# Fitting a nanobody to a TerB family protein

The target is a TerB family tellurite resistance protein from Saprospiraceae, possibly a single domain of it: MIEQFKGISESQFEQLKNAVSLITVLIAGADGNIDRKEKEWAEKVTNIRSYSLPDGLKDFYLEVGQDFQNRLDAYIDQYAGDADKRNREISAELSKLNNVFPKLEDRETAIALYESFISFARHVARASGGFLSWGSINVQEKKLMSLEMIDPVES

The starting binder is a nanobody of 125 residues: EVQLVESGGGLVQPGGSLRLSCAASGVTFETLISGWFRQAPGKGREFVATHIDIFGDARTNYADSVKGRFTISRDNAGNSVYLQMNSLRAEDTAVYYCLFIIMIRTGRYKVKDYWGQGTQVTVSS

In silico complex, binder last:
């Protein structure tokens, strides 16, 4: 496990890695569909992060990127169906990170990781053809795009 | 607080031009979308043009009725949006509203819509 992620269990580290794919499904699927181009864009952003971020986050996104599409495809299958149920279940899963972030001993890494999740959600939303169309974002999409289910991470 | 100041409306003859401006102040994190809507007397508010601003993206969209005549643009700092209106027609007469959709951080991240007060454009001989 990456040294900057000291203070959490292996299971909690897996929850952090899973969050990148979960955010992809949540944001790209907010209007009911996830297409191949949205999946490819999310993978590109993950790969760019693996070489453009500080070392701790760089290594984190390297591990995420190794099986990103397989993990994403598994979540798309798992959460197939009703969009309201999908949004509730993914939000509940992401909210578990509120028990993880406080346990990261390196507070600079915890803050930067949280900020990277917010930024990742914006990248996915930018790629979505329906999500940012017509200059309006509905109330539910605003809540999802800001990752409201995750508490702000502070030092 | 985010505040919008619109300018540039007025009376112009058919075939004329106007340039609308909208300056945003108090933006604390990131503008996502900026654009223009309009409302003619007795009608609902209708889309005119948008500029997608996330991470400096310059993608634009236009209503069919204004394509080729209107151009939306942003300044380099991204705090102002403009609408260049050429070849104006009587049916362009409306109150024009600027829109900013902004991610803000006041403790928690939130996405909010901000509308200008509107500026009147009248196209009449």
């Amino acid at each position: 496990m990456i040294e900057q992620f000291k203070g959490i269990s292996e299971s909690q580290f897996e929850q952090l890695k899973n969050a990148v794919s979960l955010i992809t499904v949540l944001i790209a699927g907010a209007d009911g569909n996830i297409d191949r181009k949205e999946k490819e864009w999310a993978e590109k952003v993950t790969n760019i992060r693996s070489y453009s971020l500080p070392d701790g986050l760089k290594d984190f996104y390297l591990e995420v990127g190794q099986d990103f599409q397989n993990r994403l495809d598994a979540y798309i299958d798992q959460y197939a169906g009703d969009a309201d149920k999908r949004n509730r279940e993914i939000s509940a899963e992401l909210s578990k990170l509120n028990n993880v972030f406080p346990k990261l001993e390196d507070r600079e890494t915890a803050i930067a990781l949280y900020e990277s999740f917010i930024s990742f959600a914006r990248h996915v939303a930018r790629a979505s053809g329906g999500f940012l169309s017509w200059g309006s974002i509905n109330v539910q999409e605003k809540k999802l795009m800001s990752l409201e289910m995750i508490d702000p991470v502070e030092s | 607080e985010v505040q919008l100041v619109e300018s540039g409306g007025g009376l112009v003859q058919p075939g004329g031009s106007l340039r609308l401006s909208c300056a945003a102040s108090g933006v604390t994190f990131e503008t996502l979308i900026s654009g223009w809507f309009r409302q003619a007397p007795g009608k609902g508010r209708e889309f005119v043009a948008t500029h997608i601003d996330i991470f400096g993206d310059a993608r634009t969209n236009y209503a069919d009725s204004v394509k080729g005549r209107f151009t939306i643009s942003r300044d380099n700092a991204g705090n102002s949006v403009y609408l260049q209106m050429n070849s104006l027609r009587a049916e362009d007469t409306a109150v024009y509203y600027c829109l900013f959709i902004i991610m803000i951080r006041t403790g928690r991240y939130k996405v909010k819509d901000y509308w200008g007060q509107g500026t009147q454009v009248t196209v009449s001989s």

The site is mostly helical. One stretch of the target presents Y114, E115, I118, R122 and R126. Next comes a segment carrying L132, S133, W134, G135 and I137, followed by K142, M145 and a loop running to P152. The nanobody meets this surface mainly with its three CDR loops. Residues are numbered sequentially along each chain, without an antibody numbering scheme.

All structures and outcomes here are computed, so treat them as plausible predictions that no experiment has checked. Each mutant is made from the best design so far, the incumbent, and compared with it.

## 1. E30D/I33A/K110E

This triple mutant ranks higher than the starting design and becomes the incumbent. In CDR1, E30 forms a salt bridge with target R122, while the shorter D30 pairs with both R122 and R126. A33 still contacts target L132, as the isoleucine did, and position 110 in CDR3 only grazes target S146 with either charge.

The binder's L32 and I101 also gain packing on target L132, though two hydrogen bonds involving the target's backbone or the binder's are lost. The extra salt bridge is an attractive explanation, but the three replacements arrive together and none can take the credit alone.

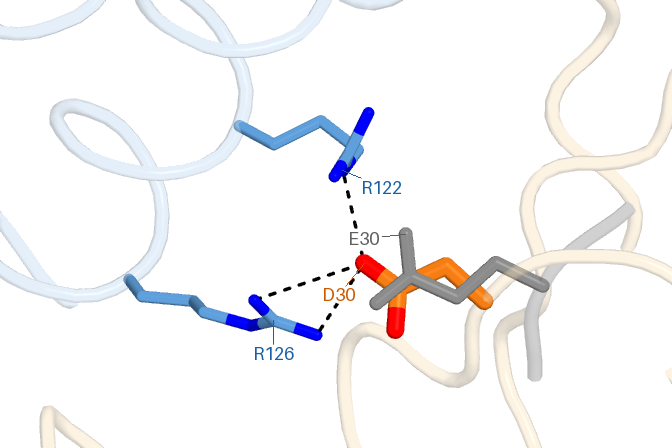
E30D beside target R122 and R126, with the old side chain in gray, the new one in orange and target residues in blue. Each close-up shows one of several predicted models, with close polar atoms joined by dashes; some don't hold up in repeat predictions, and the text doesn't count them.

## 2. Y109V

Y109V is a far poorer predicted binder, and the incumbent stays. The CDR3 tyrosine lies against target Y114, E115 and I118 and hydrogen-bonds to E115. With valine, the model finds no reliable way to dock the nanobody. A short branched side chain has neither the ring's reach nor its hydroxyl, and either loss could matter.

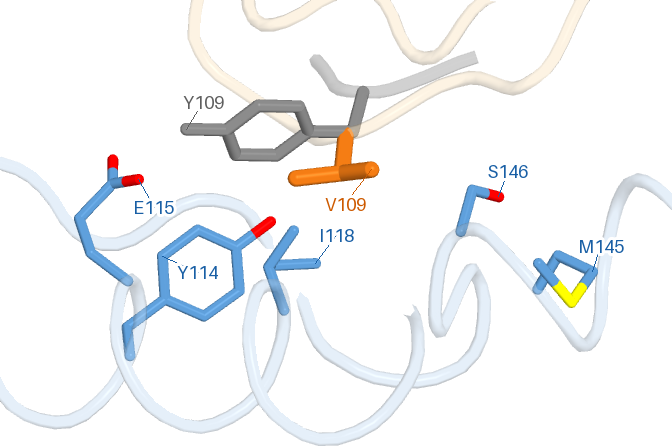
Y109V laid onto the earlier design's pose, with target Y114, E115, I118, M145 and S146.

## 3. R59Q

Computed binding goes down sharply with R59Q, which is dropped. In the incumbent, this CDR2 arginine hydrogen-bonds to the backbone of target A127 and S128, near the end of a helix. The mutant has no trustworthy pose. Glutamine can donate hydrogen bonds too, but it is shorter and neutral, and probably suits those backbone carbonyls less well.

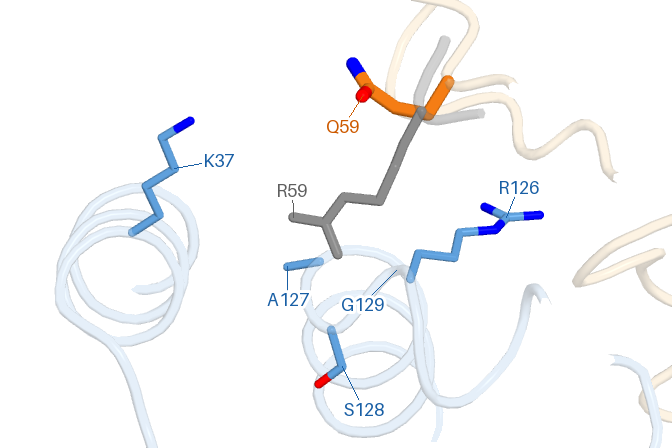
R59Q with target K37, R126, A127, S128 and G129.

## 4. R105L

The mutant ranks much lower, so the arginine stays. R105 in CDR3 makes a salt bridge with target E115, whereas leucine finds no lasting partner. Other contacts shift as well: binder I54 gains packing on target A127, while binder L32 loses target L132. The likeliest cause of the drop is the missing charge pair, which a hydrocarbon cannot supply.

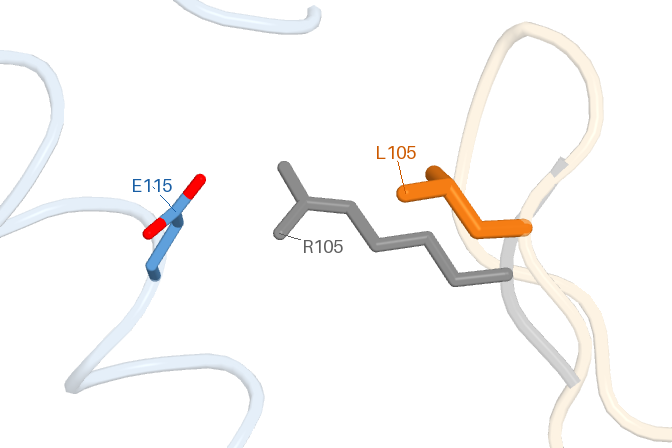
R105L with target E115.

## 5. T50L/D53Y/V111Q

This combination is far inferior by the score and is set aside. In the incumbent, T50 in CDR2 hydrogen-bonds to the backbone of target S133 and packs against S133 and W134. D53 only brushes target R126, and V111 in CDR3 rests on target K142 and M145.

The mutant cannot be placed with confidence. It removes a hydroxyl, adds a bulky ring and puts a polar group at a nonpolar contact, and the result cannot separate these effects.

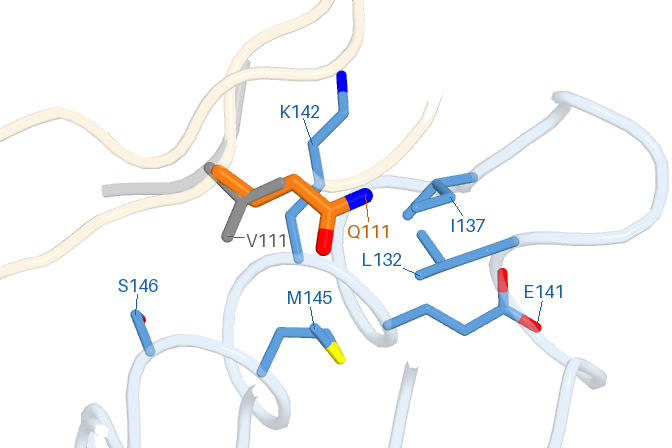
V111Q laid onto the earlier design's pose, with target L132, I137, E141, K142, M145 and S146.

## 6. D30L

The modelled interaction gets much weaker with D30L, and the incumbent holds. Aspartate bridges target R122 and R126, while the leucine mutant yields no dependable pose. The two side chains have similar shapes, which suggests that the negative charge is what this pair of arginines needs.

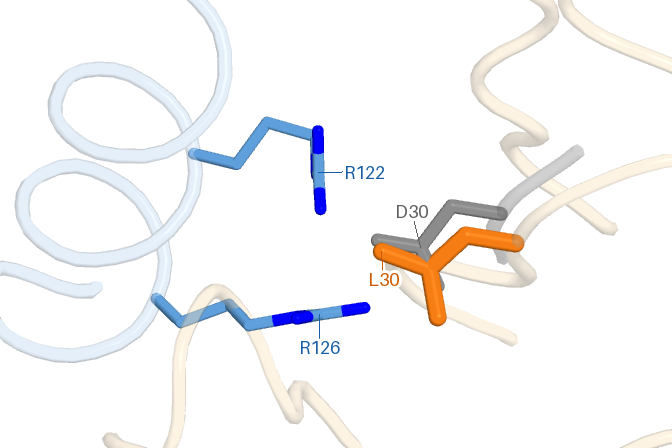
D30L laid onto the earlier design's pose, with target R122 and R126.

## 7. I54F

I54F is a better predicted binder and takes over as the incumbent. The CDR2 isoleucine packs on target W41 and R126, and phenylalanine packs on R126 and A127. Next door, the backbone of binder D53 gains a hydrogen bond to R126.

A flat ring can lie well along an arginine side chain. That may outweigh two losses: binder F55 leaves target V45, and binder R59 no longer bonds to target S128.

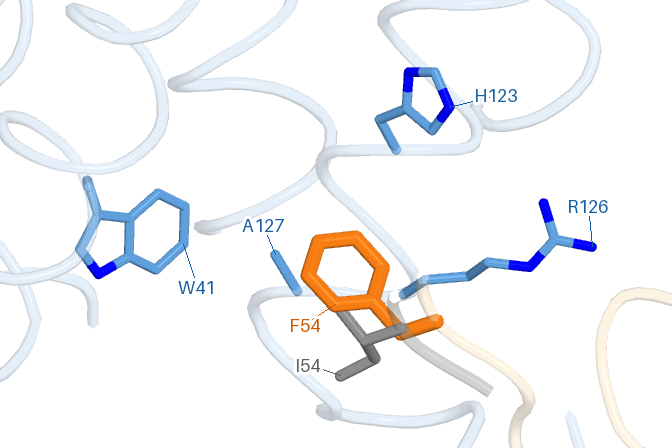
I54F with target W41, H123, R126 and A127.

## 8. F55L

Computed binding goes up with F55L, and the replacement is carried forward. F55 in CDR2 packs on target H123, while leucine makes only glancing contact with target S50 and H123. The backbone hydrogen bond from binder D53 to target R126 also disappears. The contacts do not explain this gain, but the ring at position 55 appears dispensable.

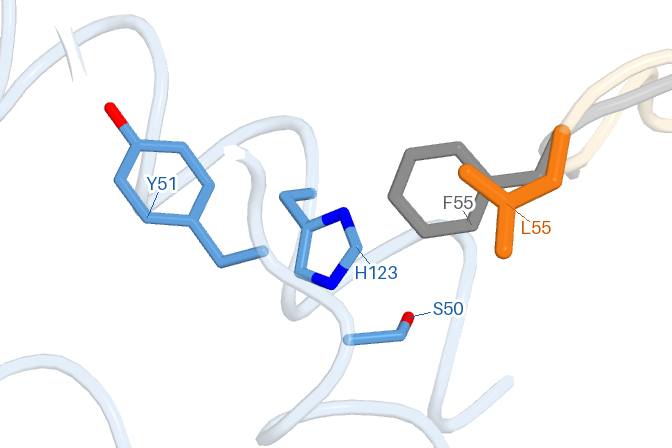
F55L with target S50, Y51 and H123.

## 9. D30F

D30F ranks far below the incumbent and is discarded. Phenylalanine still packs on target R122, but the salt bridges to R122 and R126 are gone. Binder F29, L32 and F47 also lose contacts with target R122, L132 and W134, respectively. As with leucine, nonpolar surface seems a poor substitute for an acid here.

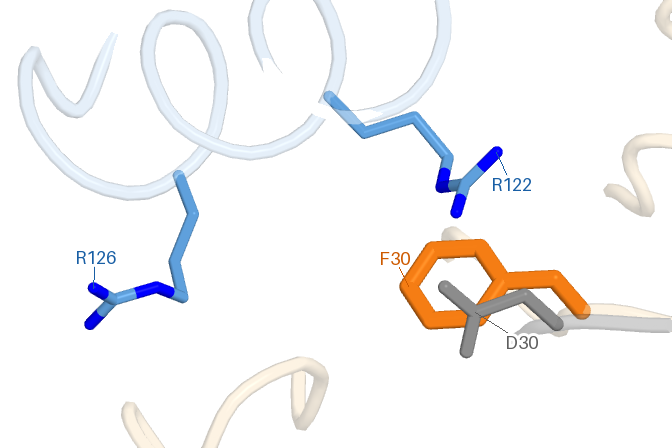
D30F with target R122 and R126.

## 10. T50L/R59S/V111P

This mutant is a much poorer predicted binder, with no credible docked structure, and it is not kept. The replacements remove T50's hydroxyl beside target S133, R59's reach to the backbone of target R126 and A127, and V111's fit against target K142 and M145. Proline may also distort CDR3. With three contact positions changed at once, the blame cannot be assigned.

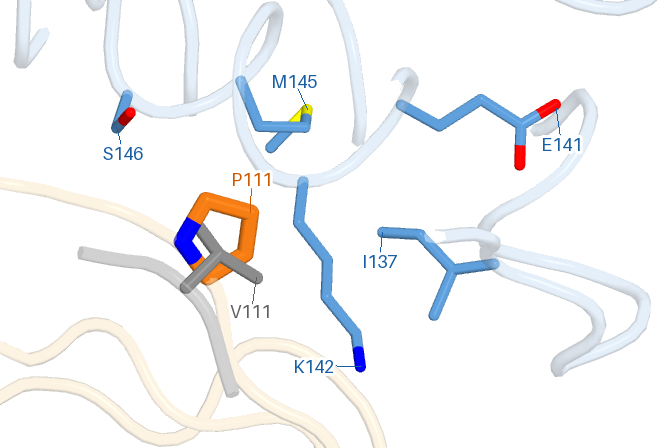
V111P laid onto the earlier design's pose, with target I137, E141, K142, M145 and S146.

## 11. D30H/L32I/I52L

The combination is inferior by the score, leaving the incumbent in place. H30 touches target R122 but forms neither of aspartate's salt bridges. In CDR1, I32 keeps target R122 and trades L132 for M145. In CDR2, L52 meets target R126 and L132 just as isoleucine did.

Binder F29 and F47 lose packing, and T50 loses its hydrogen bond. Removing the acid fits the earlier results at position 30, although the other two replacements may contribute.

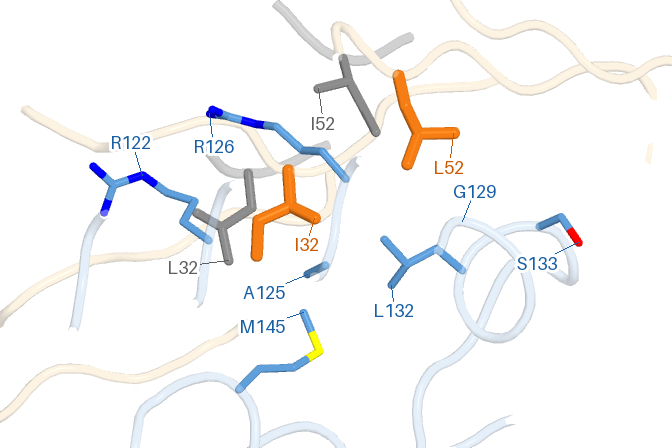
L32I and I52L with target R122, A125, R126, G129, L132, S133 and M145.

## 12. I101K

With I101K, computed binding falls steeply, and isoleucine is retained. This CDR3 residue sits on a nonpolar patch formed by target L132, G135 and I137. Lysine still packs on L132 and I137 and even hydrogen-bonds to the backbone of G135, but binder T50 loses its bond to target S133 and its packing on W134. One new hydrogen bond probably cannot repay the cost of putting a charge in such greasy surroundings.

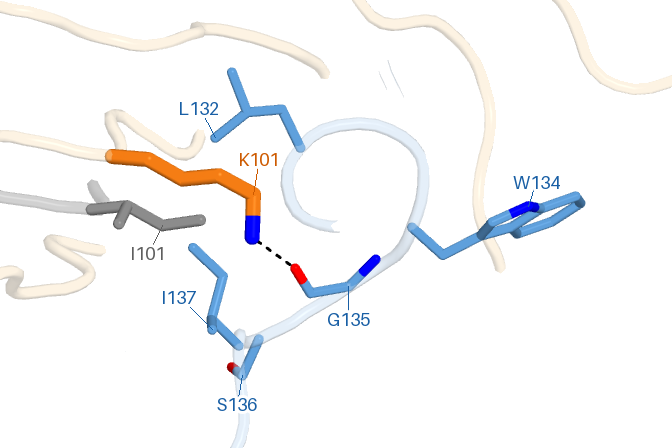
I101K with target L132, W134, G135, S136 and I137.

## 13. A33K/D53N/R59K

The modelled interaction gets weaker, and none of the three replacements is adopted. A33 lightly touches target L132, and K33 skims F131, L132, W134 and G135 without a firm contact. N53 stays as marginal to target R126 as D53 was. K59 keeps the hydrogen bond to the backbone of R126 but loses the one to A127.

Binder T50 also loses its hold on target S133 and W134. Lysine may be only a partial stand-in for arginine, or it may crowd position 33; this mutant cannot tell us which.

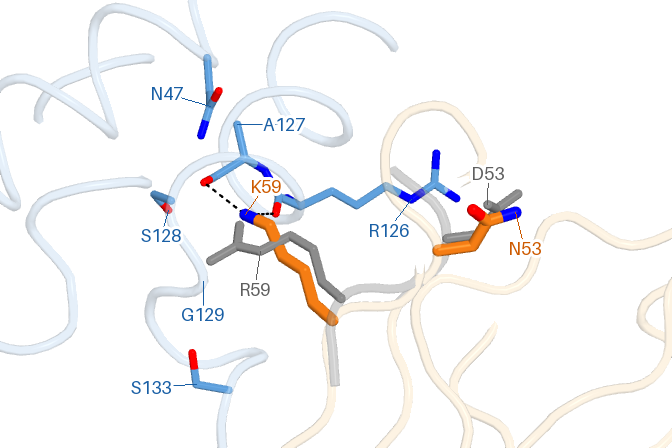
R59K and D53N with target N47, R126, A127, S128, G129 and S133.

## 14. V111W

V111W ranks far lower and is rejected. Valine fits against target K142 and M145, whereas tryptophan leaves the model without a convincing complex. The large ring probably has too little room. Glutamine and proline appeared here only alongside other replacements, but those results are also consistent with a preference for a compact residue like valine.

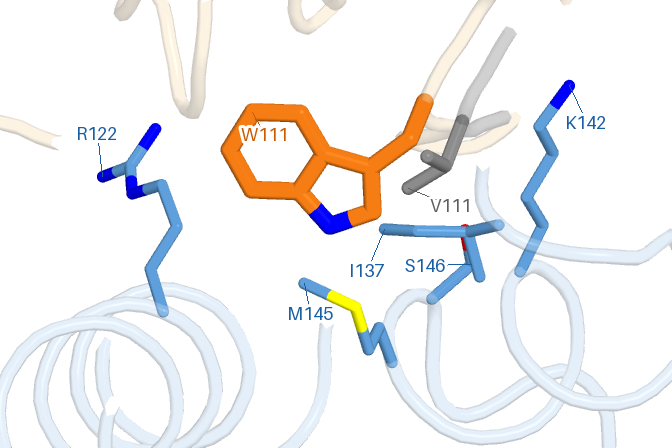
V111W laid onto the earlier design's pose, with target R122, I137, K142, M145 and S146.

## 15. I101V

Computed binding is essentially unchanged with I101V, so the incumbent remains. Valine keeps the contact with target I137 but no longer packs on L132 or G135, and binder R59 loses its hydrogen bond to target R126. Taken with the lysine result, this suggests that nonpolar character matters more at position 101 than exact size.

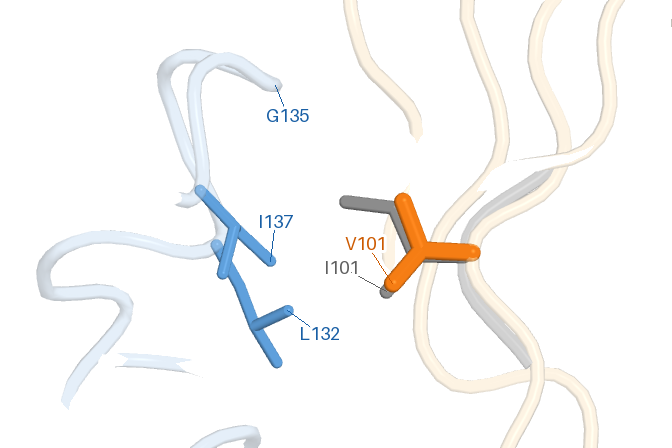
I101V with target L132, G135 and I137.

## What the target wants

The best design overall comes from mutant 8 and carries E30D/I33A/I54F/F55L/K110E. It ranks far higher than the start, and its interface is modelled with confidence.

Its sequence is: EVQLVESGGGLVQPGGSLRLSCAASGVTFDTLASGWFRQAPGKGREFVATHIDFLGDARTNYADSVKGRFTISRDNAGNSVYLQMNSLRAEDTAVYYCLFIIMIRTGRYEVKDYWGQGTQVTVSS

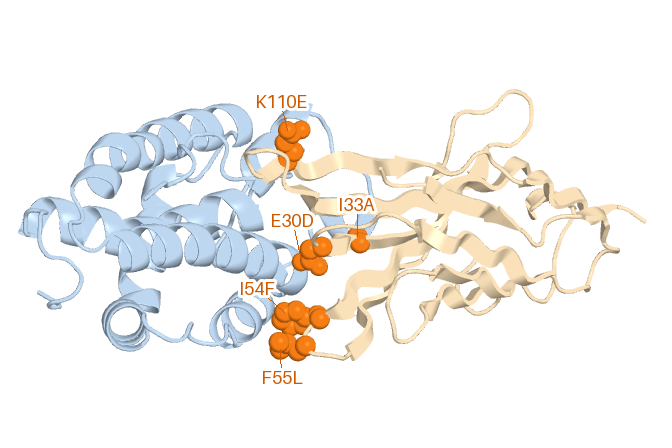
The final complex, with the target in pale blue, the binder in pale orange and the side chains that differ from the start as orange spheres.

The predictions favor matched charges along the target's main helix: an acid at binder position 30 facing R122 and R126, and arginine at 105 facing E115. They favor tyrosine at 109 against target Y114, E115 and I118, and arginine at 59 reaching the target backbone around A127. In CDR2, phenylalanine is preferred over isoleucine at 54, beside target R126 and A127, and leucine over phenylalanine at 55.

The nonpolar contacts call for modest side chains: isoleucine or valine at 101 near target I137, and valine at 111 against target K142 and M145. Binder T50's contacts with target S133 and W134 look worth preserving, though T50 was never replaced alone. Binder R108 and D113 also make polar contacts, but were not tested.

The predictions argue against neutralizing position 30 or 105, shortening 59 or 109, putting lysine at 101 and adding bulk at 111.